An arginine on one strand of the target, Replication factor A protein 3 from Rhizopus, stood beside a largely hydrophobic helix at the site occupied by a 67-residue minibinder. All structures and binding outcomes here came from computational prediction, and none was measured in an experiment.

Target sequence: MTDIPSGKLVLLRDLHKCRKGDTVRITGIWEVQEGFTGILSYEGIEVEVRMDYQADISLNGHLVQCIGEILEEPTFGILRINGRILRNVDMLDMELYEKVTDLVNKTLNQ

Starting binder: NRKKLKKALIIITIKFLIKEPKLNKEEIKIFILLFFAEYSEEEVYELFGGSEEELDEAIEKKLKEYQ

The two are predicted to dock like this:
């Protein structure tokens, strides 16, 4: 019934400003961990993402966009996300992505 | 309405991509699809008439307006 909600477009470095329960859309390099978990990282910021299923192994090491919900307030410096969508976005220019993210967020706040 | 807002954001983004990094049509299309499609490219096509060709035409129109 509900399409997966559009997540708030958030750069990893700004994710700490979000609250538990927020749906976010974030982008970074995906590294597979144990279980249904992976780490999404960019420029030294890491976020733990848990899926309800095993993510496509081919995403490992690639630039990935995740839409998911923030599970809990930060503890010990790592944010945790309940991931709903993972998508390969290797073609995305991250410098441009950041600029357009800022443009979109400024437009939405007016 | 969510679709109207998304289309407006895409148009604003197209204008930015023409002016600042001065991308060509294909580069703009690729970025728009990667940035704004969450499930499929069809989400974006629907905002511009339902086809990739209509999205292409919208981008070309904006490019001509700024050149």
């Amino acid at each position: 019934m509900t399409d997966i909600p559009s997540g708030k477009l958030v750069l990893l470095r700004d994710l700490h400003k979000c609250r538990k329960g927020d749906t976010v859309r974030i982008t970074g390099i995906w590294e597979v961990q144990e279980g249904f978990t992976g780490i999404l990282s960019y420029e030294g910021i890491e976020v733990e993402v848990r899926m309800d299923y095993q993510a496509d192994i081919s995403l490992n090491g690639h630039l990935v966009q995740c839409i998911g919900e923030i599970l809990e307030e930060p503890t010990f410096g790592i944010l945790r996300i309940n991931g709903r969508i993972l998508r390969n976005v290797d073609m995305l220019d991250m410098e441009l992505y950041e600029k357009v993210t800022d443009l979109v967020n400024k437009t939405l706040n007016q | 309405n969510r679709k109207k807002l998304k289309k407006a954001l895409i148009i604003i983004t197209i204008k930015f991509l023409i002016k600042e990094p001065k991308l060509n049509k294909e580069e703009i299309k690729i970025f728009i699809l990667l940035f704004f499609a969450e499930y499929s490219e069809e989400e974006v096509y629907e905002l511009f008439g339902g086809s990739e060709e209509e999205l292409d035409e919208a981008i070309e129109k904006k490019l001509k307006e700024y050149q």

That arginine was Arg87. Together with the target's Arg25, it met the end of the binder's second helix and the following loop. The binder's first two helices lay against the target helix spanning Leu96 to Leu108.

## Mutant 1

N24S changed a loop residue with no lasting target contact, and A37P replaced an alanine whose backbone hydrogen-bonded to target Arg87. The mutant was expected to be a much weaker binder than the starting design. It could not be placed reliably, leaving the cause unclear.

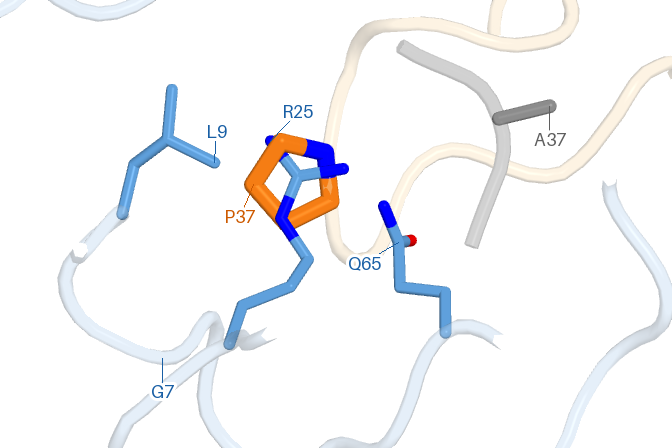
A37P overlaid on the earlier pose near target Arg25 and Gln65, with the old side chain gray, the new one orange and target residues blue. Only one of the repeated predictions is pictured each time, with dashes for its possible hydrogen bonds; the description keeps to bonds found in a majority of the models.

## Mutant 2

A37P was next paired with R2E, at an arginine that grazed target Ser6. The pair was predicted to destabilize the complex severely, again with no dependable placement. The shared proline, which restricts the backbone, may have suited this version of the loop poorly.

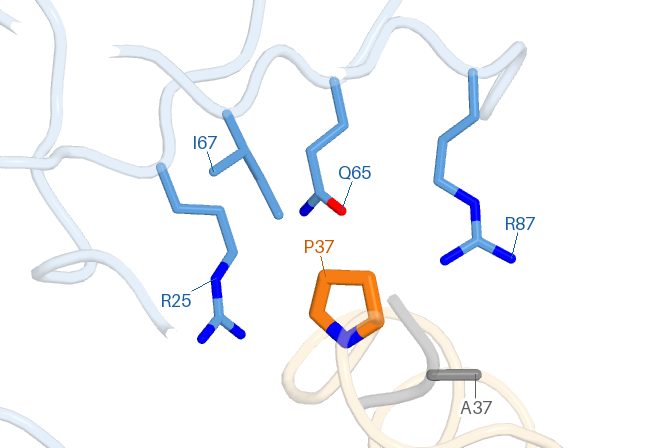
A37P with target Arg25, Gln65, Ile67 and Arg87.

## Mutant 3

R2Q, L17K and E38Y came together. Besides the arginine, they replaced a leucine resting on target Leu96 and a glutamate that hydrogen-bonded to target Ser6, touched Ile67 and formed a salt bridge with Arg25. A far weaker binder was expected. Its position was uncertain, though lysine plausibly matched the hydrophobic patch badly.

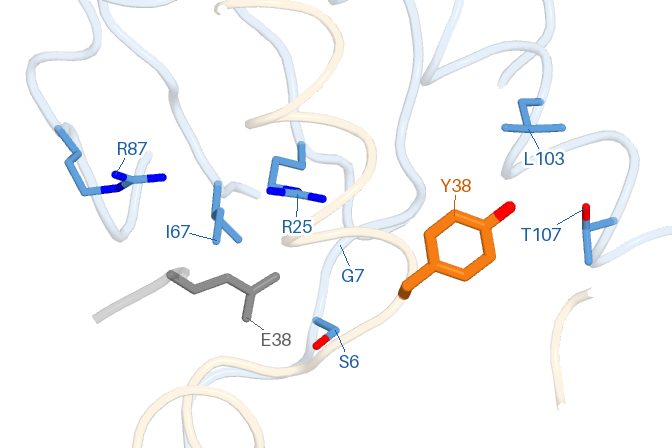
E38Y overlaid on the earlier pose near target Ser6, Arg25, Ile67 and Arg87.

## Mutant 4

L9D, F16Y and L17W altered the first helix. Binder Leu9 had met target Val104, Thr107 and Leu108; Phe16 had covered Lys99, Val100 and Leu103; Leu17 had touched Leu96. The changes were predicted to destabilize the complex greatly. The binder shifted, putting Asp9 by target Thr2 and the like-charged Asp3, Trp17 on target Val104, and Tyr16 out of regular contact. A charge on the hydrophobic face may have contributed.

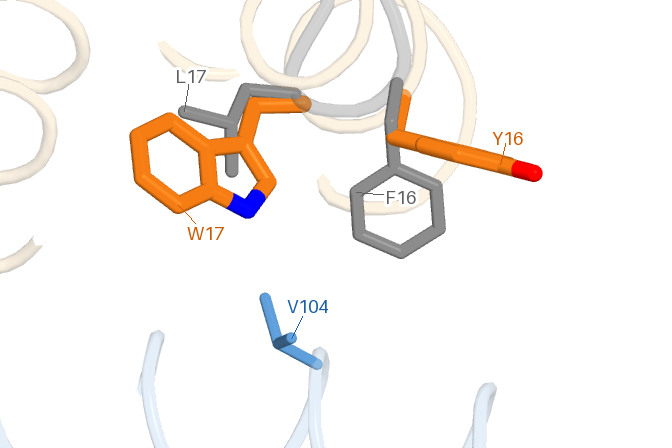
F16Y and L17W with target Val104, the old binder overlaid on the mutant's pose.

## Mutant 5

E38Y returned with L23Q, at a leucine that brushed target Leu96, and F31M, at a ring nestled among target Leu92, Leu96, Tyr97 and Val100. This mutant was expected to bind far more weakly. No trustworthy arrangement emerged, but flexible methionine may have filled the ring's space poorly.

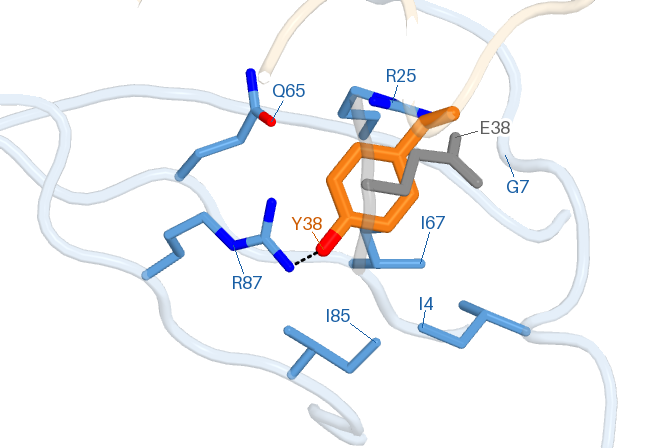
E38Y with target Arg25, Gln65, Ile67, Ile85 and Arg87.

## Mutant 6

I10V changed a residue off the interface, E38P removed the salt-bridging glutamate, and Y39Q replaced a tyrosine that touched target Ile85 and hydrogen-bonded to the Ile4 backbone. The mutant was expected to be a stronger binder and became the best design so far.

Gln39 kept the tyrosine's contacts. Pro38 lay against target Arg25 and Ile67, and its backbone took over the Arg87 bond from binder Ala37. Binder Phe35 also reached target Val104. The loop may have seated better, though no single change could be credited.

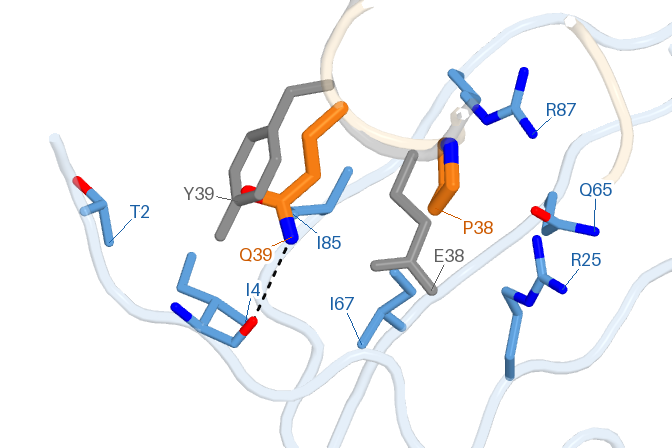
E38P and Y39Q with target Ile4, Arg25, Ile67, Ile85 and Arg87.

## Mutant 7

P21M replaced a proline on target Leu96, P38E restored the glutamate, and F35L shrank a ring surrounded by target Leu9, Tyr97, Val100, Thr101 and Val104. Relative to mutant 6, a large destabilization was predicted. Met21 still met Leu96 and Glu38 regained its Ser6 and Arg25 bonds, but Leu35 fell short of Thr101 and Val104, suggesting an underfilled pocket.

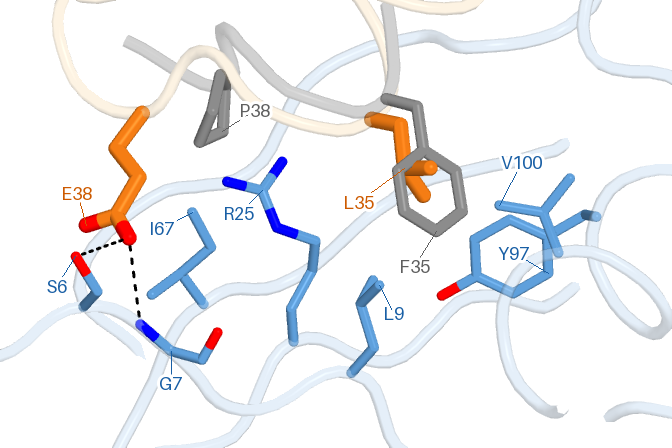
P38E and F35L with target Ser6, Leu9, Arg25, Tyr97 and Val100.

## Mutant 8

T13R, I30L and L34W changed a threonine on target Val100, an isoleucine on Met91, and a leucine that met Met91 and Leu92 while its backbone bonded to Arg87. The result was expected to be a much weaker binder. It had no well-defined position; arginine or tryptophan may have been too bulky.

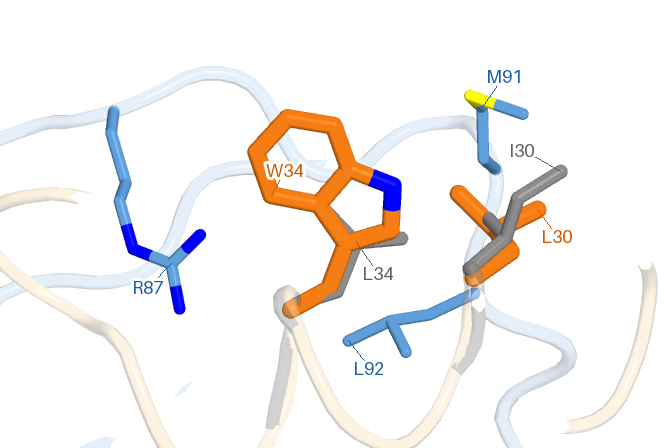
L34W and I30L overlaid on the earlier pose near target Arg87, Met91 and Leu92.

## Mutant 9

L9Y replaced the leucine spanning target Val104, Thr107 and Leu108. With it came I12L, beside target Leu103, and L23M, at the fringe of Leu96. Together they were predicted to destabilize the complex sharply. Leu12 and Met23 met the same partners, whereas Tyr9 retained only Leu108, so its ring probably fitted less well.

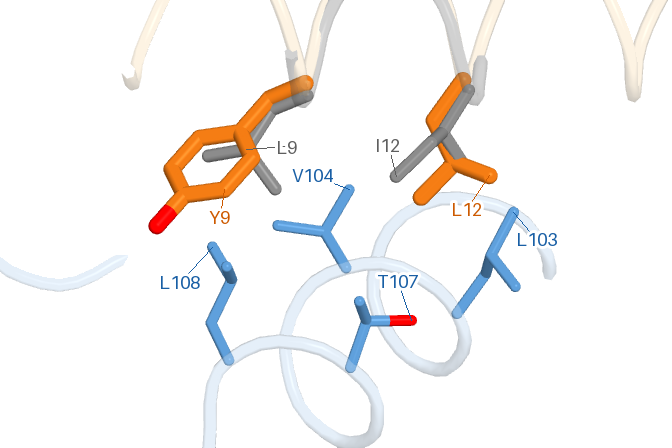
L9Y and I12L with target Leu103, Val104, Thr107 and Leu108.

## Mutant 10

L5I, T13W and P21E changed residues touching target Leu108, Val100 and Leu96, respectively. Predicted binding was far weaker, and the model could not settle on a placement. Like the earlier arginine, tryptophan may have overcrowded binder position 13.

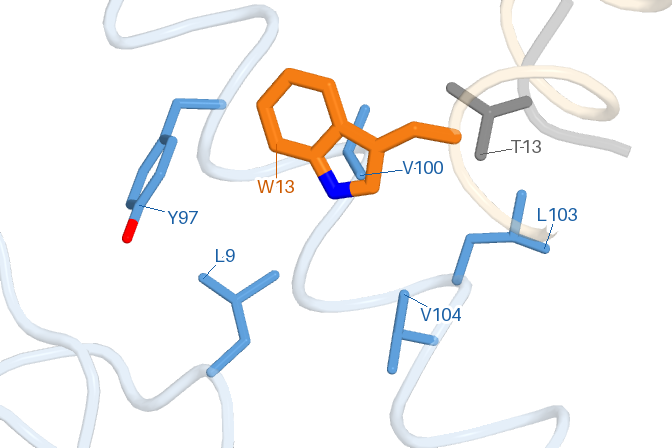
T13W with target Tyr97, Val100, Leu103 and Val104.

## Mutant 11

L5I was combined with L17F, over target Leu96, and L34S, beside Met91 and Leu92. This mutant was expected to be a considerably weaker binder. Ile5 only skimmed Leu108, Phe17 added Val100, Ser34 kept the leucine's partners, and binder Phe36 reached target Val104. These contacts did not explain so large a drop.

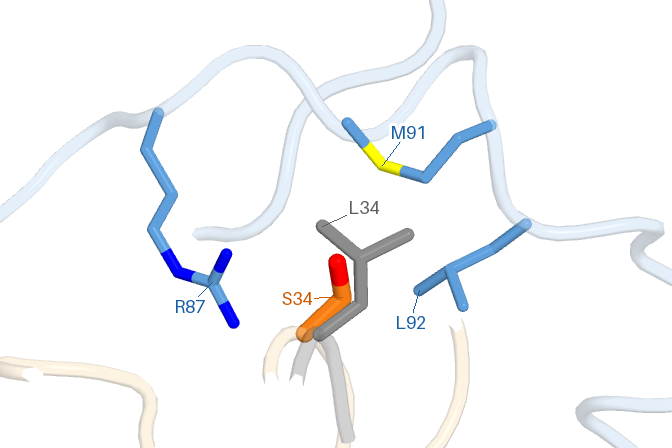
L34S with target Arg87, Met91 and Leu92.

## Mutant 12

I30Q and L34Q made both residues on target Met91 polar, while Q39D replaced the glutamine by target Ile4 and Ile85. The predicted stability was about unchanged, and mutant 6 stayed the best design so far. Asp39 formed a salt bridge with target Arg87, perhaps offsetting losses: Gln30 left the interface, Gln34 made only glancing contacts, and Pro38 lost Ile67 and its backbone bond.

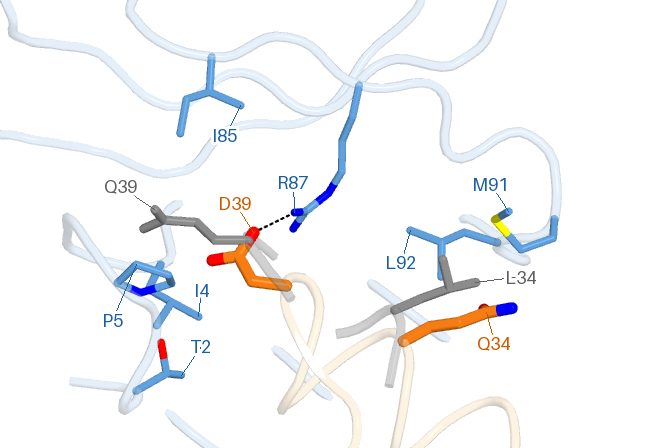
L34Q and Q39D with target Ile4, Ile85, Arg87, Met91 and Leu92.

## Mutant 13

F16M and F35Q removed the ring over target Lys99, Val100 and Leu103 and the ring in the pocket by Tyr97. A heavy destabilization was predicted. Met16 kept only Lys99. Gln35 hydrogen-bonded to target Thr101 but lost Leu9 and Val104, and that bond probably could not repay the lost hydrophobic burial.

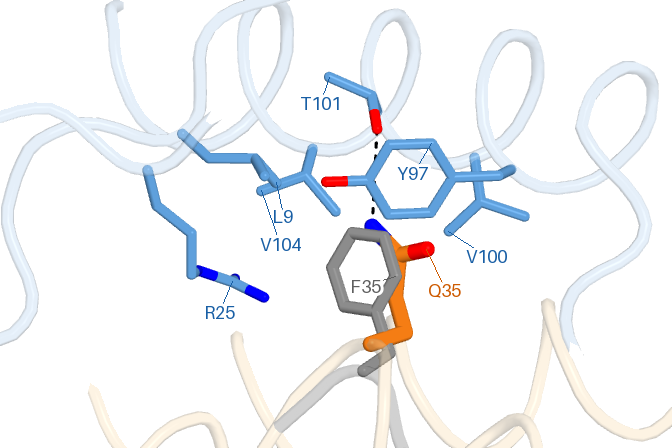
F35Q with target Leu9, Tyr97, Val100, Thr101 and Val104.

## Mutant 14

R2E changed an arginine now clear of the target, A37P an alanine now just grazing target Arg87, and P38E the proline on Arg25 and Ile67. The changes were predicted to stabilize the complex, giving a new best design so far.

The Pro37 backbone bonded to target Arg25 and Arg87, and the Phe36 backbone to Arg25. Glu38 hydrogen-bonded to target Ser6 and touched Ile67, Glu2 brushed Ser6, and Phe35 lost Val104. This design differed from mutant 2 only by I10V and Y39Q, so the proline's value apparently depended on its surroundings.

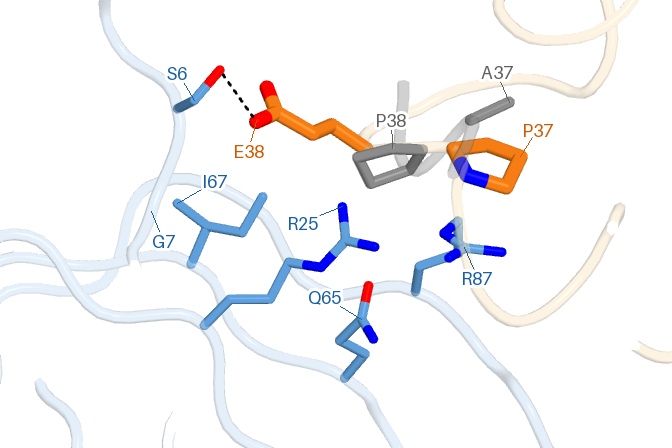
P38E and A37P with target Ser6, Arg25, Ile67 and Arg87.

## Mutant 15

E2Y and E20I changed glutamates with little or no target contact, and E38D shortened the one on target Ser6 and Ile67. Against mutant 14, a much weaker binder was expected. Its placement was unreliable, so the shorter reach of aspartate remained only a possible cause.

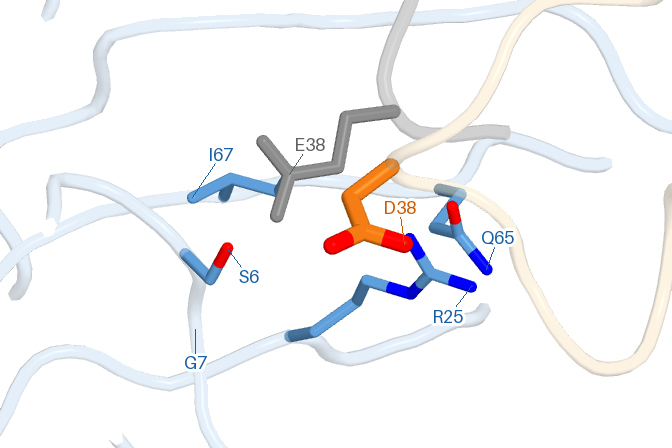
E38D overlaid on the earlier pose near target Ser6, Arg25 and Ile67.

## Mutant 16

L5A trimmed the leucine on target Leu108, and L34Q replaced the one against Val89, Met91 and Leu92. The mutant was expected to be a stronger binder and was carried forward. Ala5 left the interface. Gln34 kept the leucine's contacts and added hydrogen bonds to the target backbone at Asp90 and Met91. These bonds, absent in mutant 12, plausibly drove the gain.

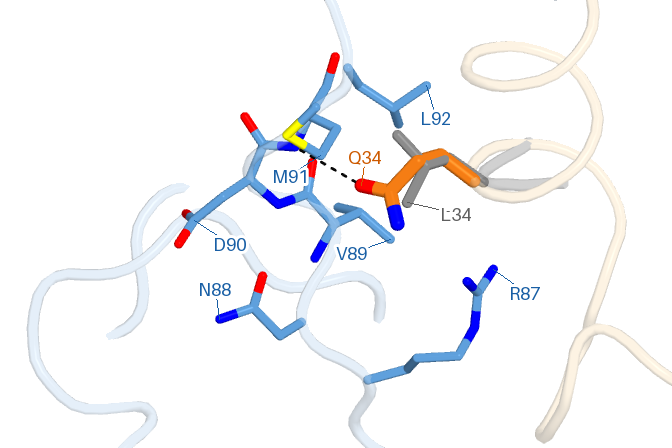
L34Q with target Arg87, Val89, Asp90, Met91 and Leu92.

## Mutant 17

I12H replaced the isoleucine on target Leu103, E38M the glutamate bonded to Ser6, and E43W a residue away from the target. The complex was predicted to be destabilized, and the changes were dropped. His12 added target Thr107 and Trp43 stayed clear. Met38 still touched Ser6 and Ile67 but lost the Ser6 hydrogen bonds. That may have mattered in this loop, although Pro38 had managed without them.

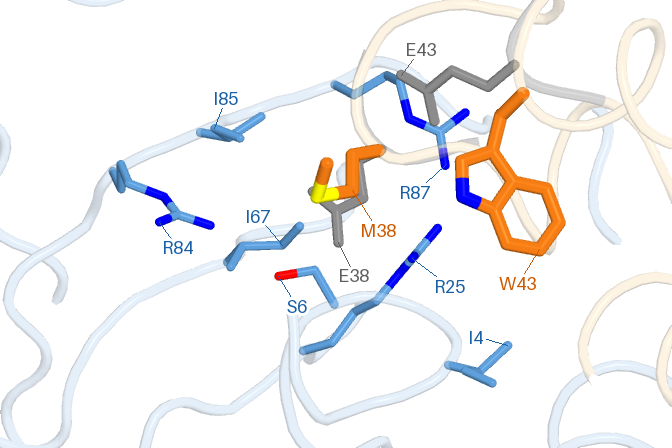
E38M and E43W with target Ser6, Arg25, Ile67 and Arg87.

## What the predictions favored

Mutant 16 was the best overall and was expected to be a far stronger binder than the start. It carried R2E, L5A, I10V, L34Q, A37P and Y39Q, with Glu38 restored.

Final binder: NEKKAKKALVIITIKFLIKEPKLNKEEIKIFILQFFPEQSEEEVYELFGGSEEELDEAIEKKLKEYQ

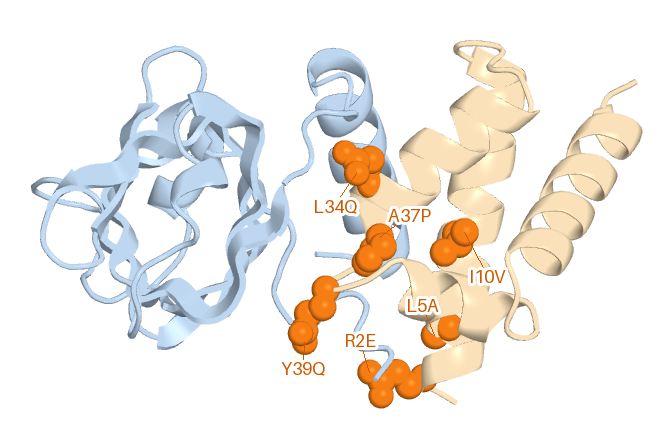
The final complex, with the target pale blue, the binder pale orange and side chains that differ from the start as orange spheres.

Along the target helix from Leu96 to Leu108, the predictions favored phenylalanines at binder positions 16, 31 and 35, aliphatic residues at 9, 12 and 17, and a small threonine at 13. At the polar edge, they favored Gln34 reaching the target's Asp90 and Met91 backbone, and a binder backbone around Pro37 that accepted hydrogen bonds from target Arg25 and Arg87. They also favored Glu38 by target Ser6 and Gln39 by Ile85.

The predictions disfavored mutants that replaced those phenylalanines, put charge on the hydrophobic face, added bulk at binder positions 9, 13 or 34, or placed tyrosine or aspartate at 38. Because the changes always came in groups, each preference remained an inference.